Designing a minibinder against a TACK group nucleotidyltransferase domain protein

The target, a nucleotidyltransferase domain-containing protein from the TACK group: MLRRSLNSVEVRFFKADYRGILAKLREYAEKLVEERGVRAVILVGSLARGDFTAFSDADVVVVSDQEPRRLIDRISKYIDPSLPIDVEPRVYTSAELLRMSRERSKLVEEIIKYGRLLAGDPQILDAVKRVFGGSS

The starting binder, 65 residues long: DKELLRKYKKSFRRAKRQIKFLKRYLRRNKDGSKEGKEIAKKVRIAIKRKERVVKKLDKIIKAAQ

Backbone model:
């Protein structure tokens, strides 16, 4: 509710207030680590690459080891419509992310090249990079 | 600008897919608990914001063609 004025100055304001949006995303990420036991939150996508538009979402990879089996069951508790930008959470366990790194998935390639740690354990990102660089 | 229009078309398609995904979540998860109801409320708000984005993008894309 406190940032309702940002919502009314919609899409064009988002492009003008990139640093403010990033600050809000860091607050969101820090709360996830502190309150939900999330291991790490990594910004990816157009905001991380710097090629965003006024209509871009905030793509975040949430690393959490206590999650339901199905991805559809994970997402809802990480949606936060109070933020000035739509957040698109992609929730994986540490084991899943490392497996995706071994398989050299396109998402992991994006994380390695452009990912920005918003909160949590930087060793998660280090492990992803190390496993991606391994040939086996 | 052709590059910007391409990005807007991509955002339009993505927002529509995300709406479909979130509506599927609501159909699948009819948890009557306090936490379940609060989550469903947040999901409905997110859908409405994305629907507004879709409408705005539709107008912009059509005006550029």
């Amino acid at each position: 509710m406190l940032r309702r004025s940002l919502n009314s100055v919609e899409v064009r304001f988002f492009k003008a207030d990139y640093r403010g949006i990033l600050a809000k995303l860091r607050e969101y990420a820090e709360k996830l680590v502190e309150e939900r036991g999330v291991r790490a939150v990594i910004l990816v996508g157009s905001l991380a690459r710097g090629d965003f538009t006024a209509f871009s979402d905030a793509d975040v990879v949430v690393v959490s080891d206590q999650e339901p089996r199905r991805l559809i069951d994970r997402i809802s508790k990480y949606i936060d419509p109070s933020l000035p930008i739509d957040v698109e959470p992609r929730v994986y366990t540490s084991a899943e992310l490392l497996r995706m790194s071994r398989e050299r998935s396109k998402l992991v390639e994006e994380i390695i090249k452009y990912g920005r740690l918003l909160a949590g354990d930087p060793q998660i990102l280090d492990a992803v990079k190390r496993v991606f660089g391994g040939s086996s | 600008d052709k590059e910007l229009l391409r990005k807007y078309k991509k955002s339009f398609r993505r927002a529509k897919r995300q709406i479909k995904f979130l509506k599927r979540y609501l159909r699948r998860n009819k948890d009557g608990s306090k936490e379940g109801k609060e989550i469903a409320k947040k999901v409905r708000i997110a859908i409405k914001r994305k629907e507004r984005v879709v409408k705005k993008l539709d107008k912009i894309i059509k005006a550029a063609q």

The binder lays two helices across the site. There, a target helix presents I72, D73, I75, S76 and K77, one target loop carries T53, F55 and D57, and another carries P81 and D86. Target strands contribute the acidic D59 and E88.

All structures are predicted, and every effect comes from comparing modelled interfaces, with nothing measured. Each variant mutates the parent, the best binder up to that point.

What does K42N, in the second helix, do? Predicted affinity rises. Asparagine rests on target P81 as lysine did, while binder Y25 loses its hydrogen bond to target S76 and binder R28 lets go of target I72 and D73. These contacts do not explain the gain. The variant becomes the parent.

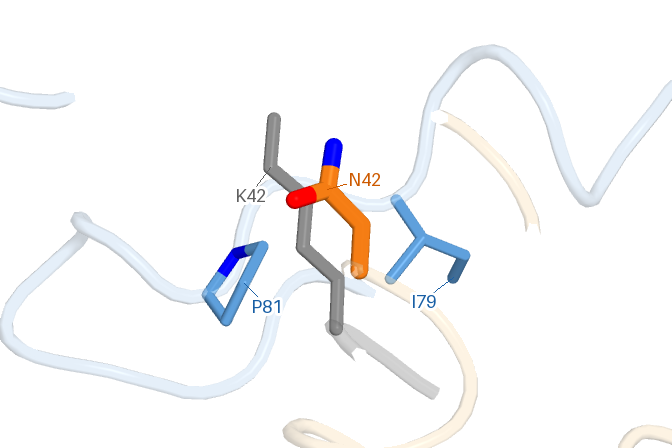
K42N beside target I79 and P81, with the old side chain gray, the new one orange and target residues blue. In every panel, a dashed line is a polar contact in that particular model; the discussion ignores those that don't recur across predictions.

How does L4V, early in the first helix, compare? It scores level with the parent, which stays. Leucine packs against target N7 and the shorter valine only grazes it, so that contact seems to matter little.

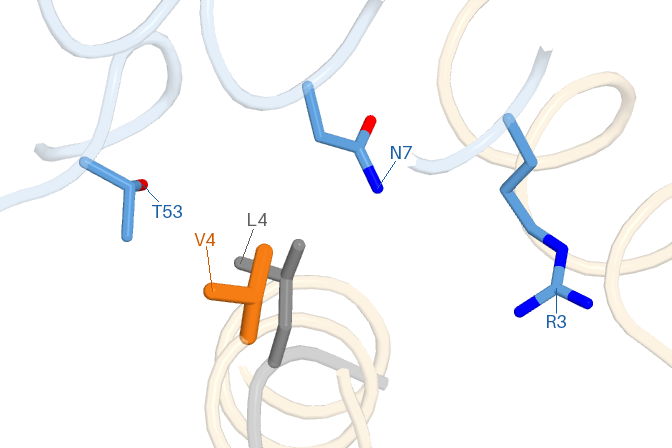
L4V with target R3, N7 and T53.

What follows from R24L in the first helix? Predicted affinity is unchanged, and R24 stays. Leucine lies against target I72 just as arginine did, suggesting that this contact needs no charge.

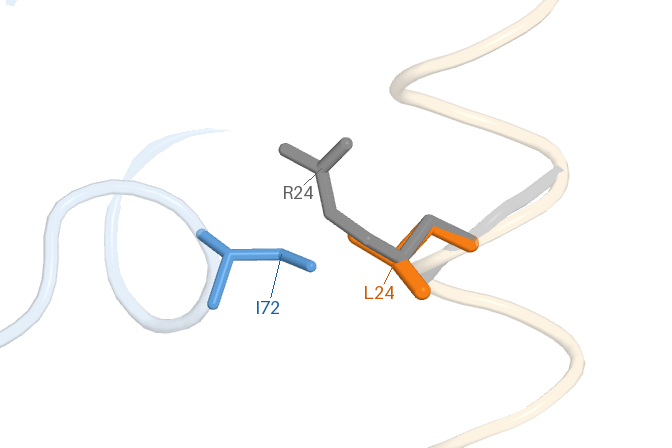
R24L with target I72.

What happens with R49Y in the second helix? Predicted affinity falls, so R49 is kept. Arginine hydrogen bonds to the backbone of target P81 and L83 and forms a salt bridge with target D86, whereas tyrosine merely leans on D86. A neutral ring probably cannot replace a charged group that donates hydrogen bonds in several directions.

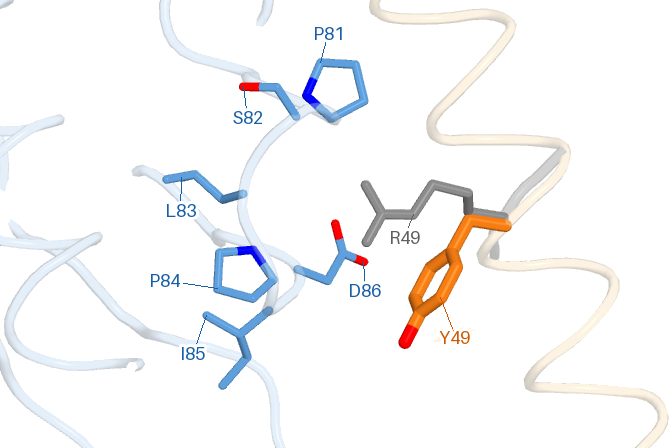
R49Y with the target loop from P81 to D86.

How does S11A in the first helix fare? It is computed to be unfavorable and is dropped. Serine and alanine both just brush target F55, so the contacts leave the cost of removing the hydroxyl unexplained.

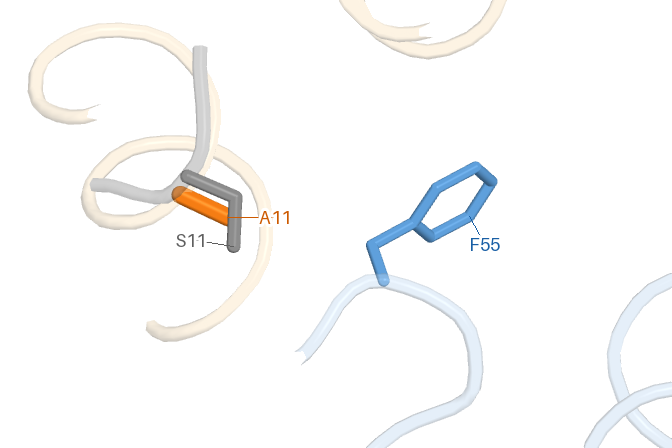
S11A with target F55.

What do Y8L and R14Y do together in the first helix? The variant scores below the parent and is set aside. Leucine retains contact with target F55 but gives up tyrosine's packing on target T53 and hydrogen bond to target E10. Y14 packs against target E88 in place of arginine's salt bridge to target D59. Binder Q18 also loses its hydrogen bond to target D57, though binder K50 gains a salt bridge there. Either mutation could be responsible.

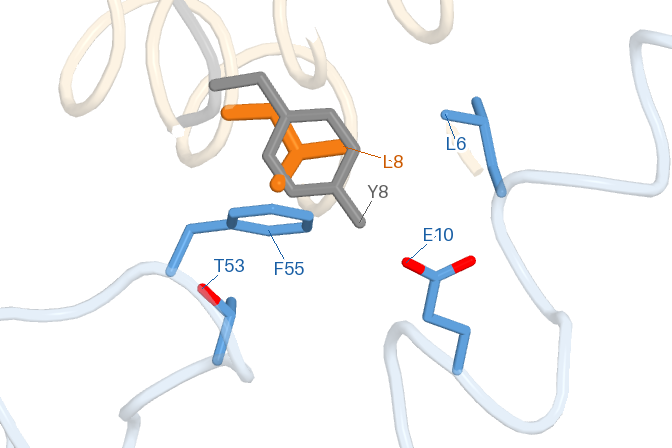
Y8L with target L6, E10, T53 and F55.

Does R24K make a difference? Predicted affinity holds steady, and the parent is retained. Lysine, like arginine, has a hydrocarbon stem to lay against target I72.

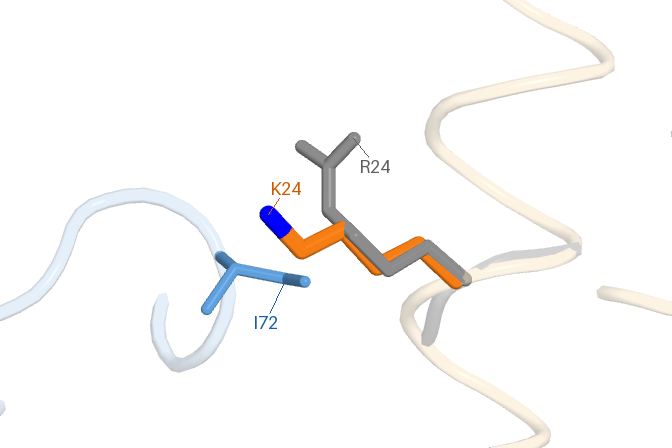
R24K with target I72.

What is the effect of V53K in the second helix? Predicted affinity is higher. Valine hardly reaches target F55, but lysine packs against it, hydrogen bonds to its backbone and forms salt bridges with target D57 and D86. Its length and charge appear well matched to an aromatic ring beside acidic groups. Nearby, binder R14 settles against target D57, and binder R49 trades a backbone hydrogen bond from target P81 to I85. This variant is the new parent.

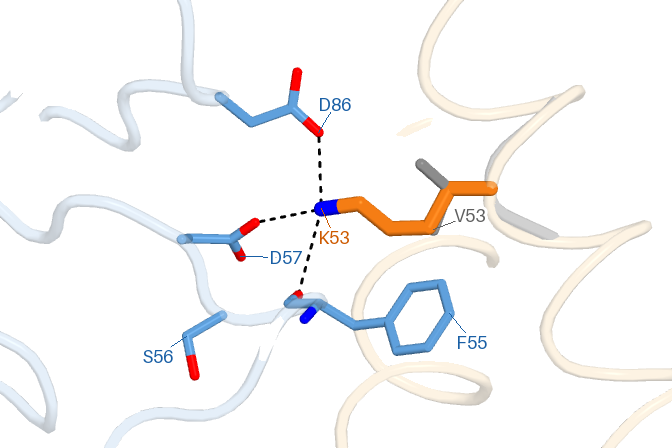
V53K with target F55, S56, D57 and D86.

And N42F? Predicted affinity is lower, so asparagine remains. Phenylalanine also packs on target P81, and the contacts show no clear cause. Since asparagine outscores both lysine and phenylalanine, a compact polar residue may suit this spot.

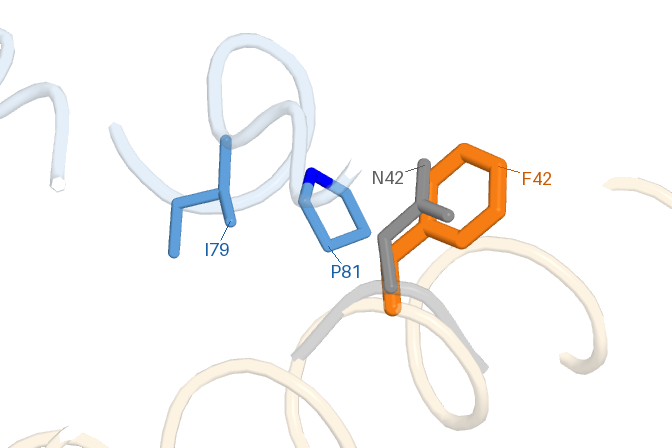
N42F with target I79 and P81.

Where does Y25W, in the first helix, leave the design? It scores about the same and is not adopted. Tryptophan keeps tyrosine's packing on target I72 and S76 and adds a hydrogen bond to S76, to no evident benefit.

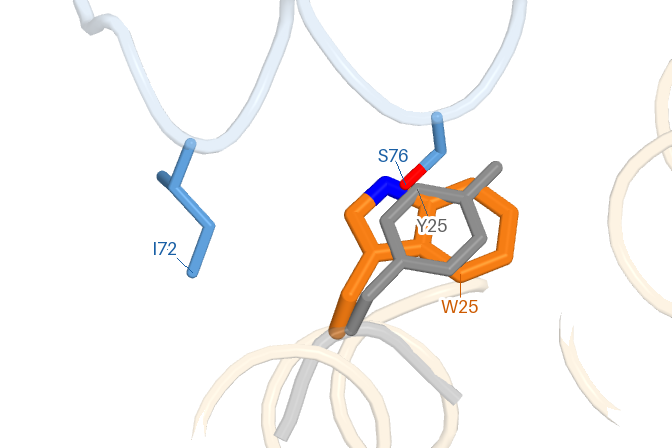
Y25W with target I72 and S76.

What about R24M? It is computed to be neutral, and the parent stands. Methionine packs against target I72, which arginine only skims in this parent. With leucine and lysine also neutral, the position looks permissive.

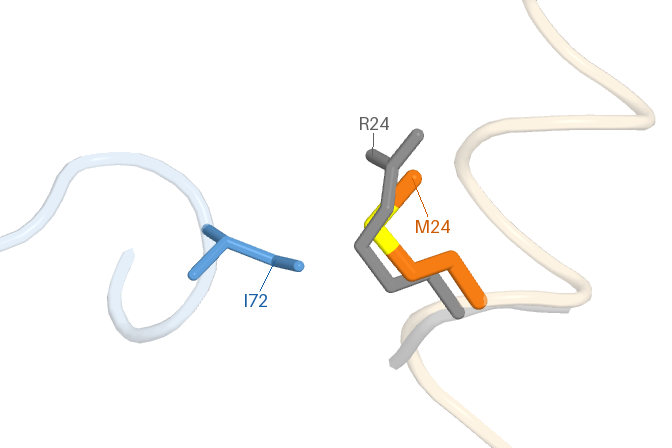
R24M with target I72.

How does the pairing of S11G with L57M, one in each helix, turn out? Predicted affinity drops, and neither is kept. Glycine loses serine's faint contact with target F55, methionine packs on that ring as leucine did, and binder R14 stops packing on target D57. Glycine tends to destabilize helices, and alanine here was also unfavorable, but this variant cannot separate the mutations.

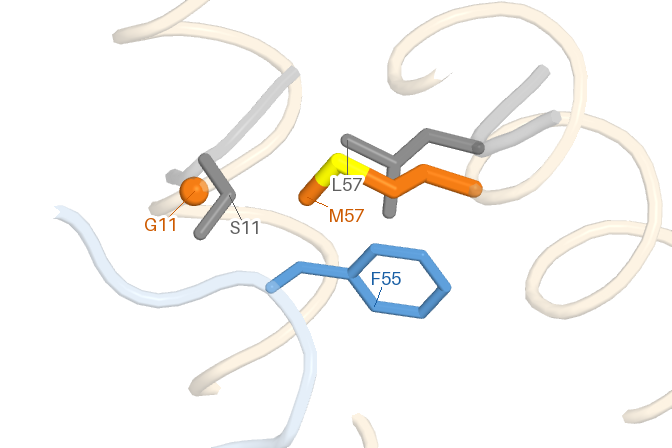
L57M and S11G with target F55.

What comes of D1E with I45A? The variant ties with the parent, which carries on. At the binder's N terminus, glutamate loses a marginal contact with target N7. In the second helix, alanine still reaches target P81, so isoleucine's bulk may be unnecessary.

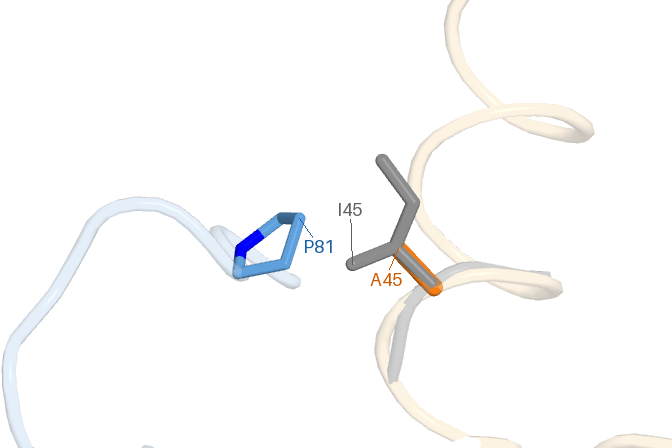
I45A with target P81.

What do D1N and Y25L do in combination? This variant scores above the parent. Asparagine drops aspartate's glancing contact with target N7. Leucine keeps tyrosine's contacts with target I72 and S76 and also reaches target I75, while binder K50 gains a salt bridge to target D57. A better fit against the isoleucines is plausible, but neither mutation is tested alone. Both pass into the new parent.

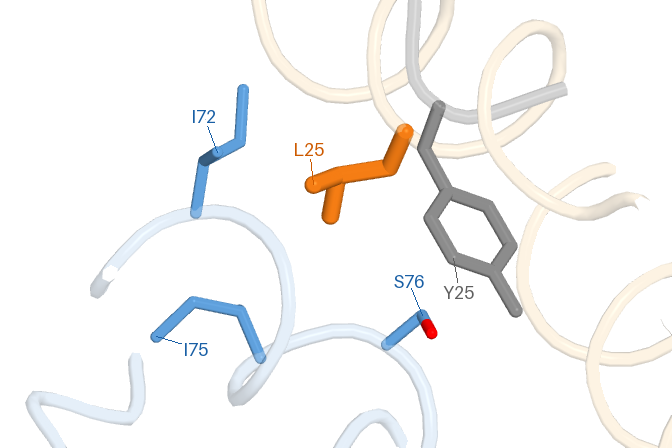
Y25L with target I72, I75 and S76.

How does the charge reversal R14E play out? Predicted affinity stays about the same, and R14 is retained. Arginine's salt bridges to target D57 and D59 disappear, glutamate finds no lasting partner, and binder Q18 loses its hydrogen bond to target E88. Those interactions apparently contribute little on balance.

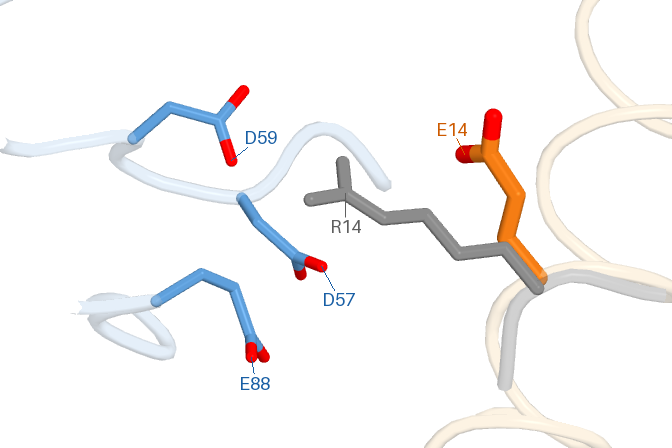
R14E with target D57, D59 and E88.

What does Q18R, in the first helix, change? The variant scores on a par with the parent and is not taken forward. Glutamine's hydrogen bonds to target D57 and E88 give way to a salt bridge with E88, seemingly an even exchange.

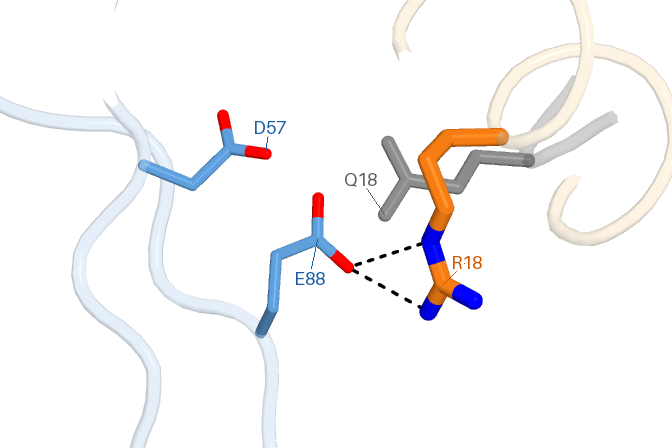
Q18R with target D57 and E88.

How does V43M in the second helix score? Predicted affinity is essentially unchanged, so valine stays. Valine sits at the fringe of target S76 and I79, and the longer methionine packs against S76 without an apparent gain.

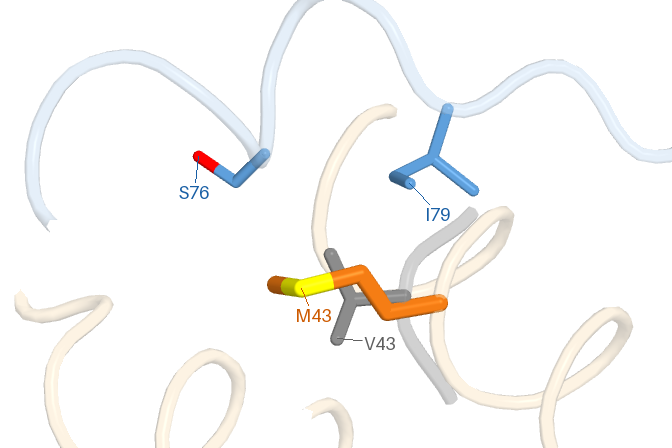
V43M with target S76 and I79.

And V43T? This is computed to be neutral too, leaving the parent in place. Threonine, a polar counterpart of valine, only grazes target I79, and binder L25 slips off target S76. Position 43 seems peripheral.

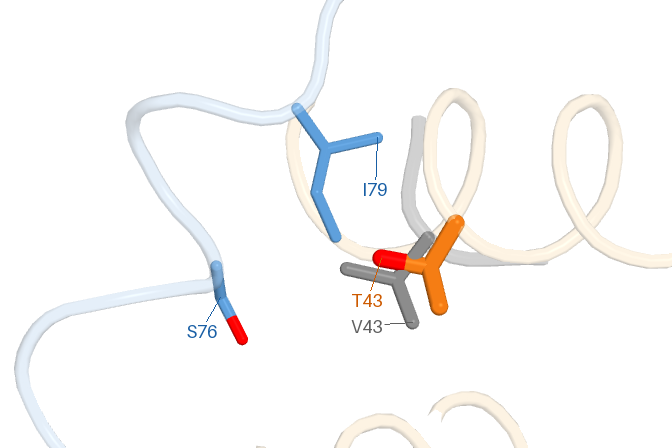
V43T with target S76 and I79.

What results from L25A together with E35K? Predicted affinity shows no clear change, and the parent is kept. Alanine loses target I75 and scarcely meets target I72 and S76, though binder V43 now packs on S76. In the second helix, lysine forfeits glutamate's salt bridge to target R36. The tolerance of these losses cautions against crediting the earlier gain to leucine's packing alone.

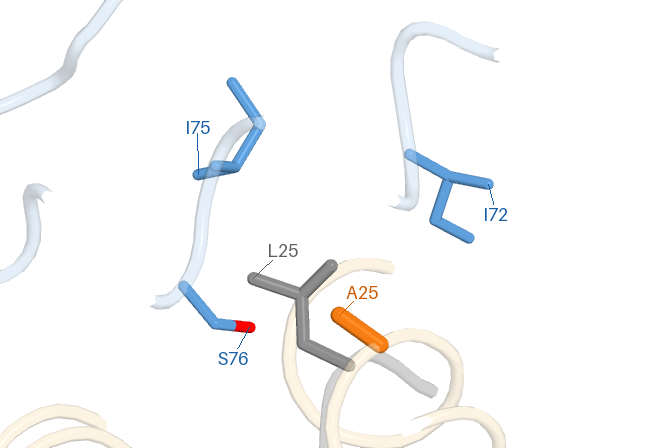
L25A with target I72, I75 and S76.

The best design carries D1N, Y25L, K42N and V53K, and it scores far above the start, with a confidently predicted interface: NKELLRKYKKSFRRAKRQIKFLKRLLRRNKDGSKEGKEIAKNVRIAIKRKERKVKKLDKIIKAAQ

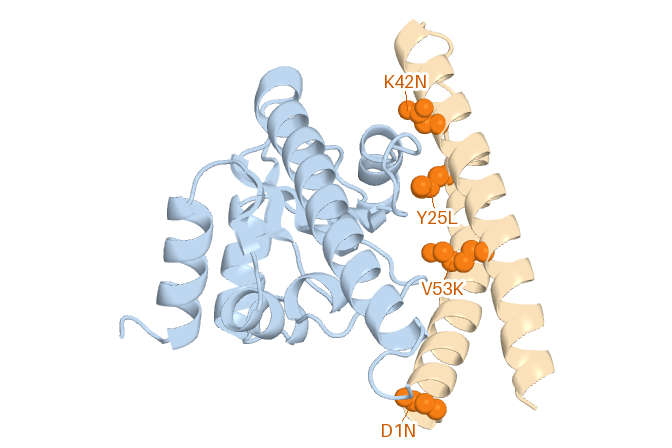
The final complex, with the target pale blue, the binder pale orange and side chains that differ from the start as orange spheres.

The predictions favor long, positively charged side chains on the second helix, facing the acidic patch around target D57 and D86. The best evidence is for K53, which also packs on target F55, and R49, which also bonds to the backbone of the target's P81 loop. Binder K50 joins them in the model. Charge is less important on the first helix, where R14E and Q18R are both neutral.

Nonpolar contacts flank this patch. Binder Y8, L57 and I60 gather around target F55, while binder F21 and L25 cover target I72 and I75, although the need for each is not established. The predictions prefer asparagine at binder position 42 and serine at 11, and they accept varied side chains at 24 and 43. They argue against aromatic replacements for R49 or N42, against alanine at 11, and against the combinations Y8L with R14Y and S11G with L57M.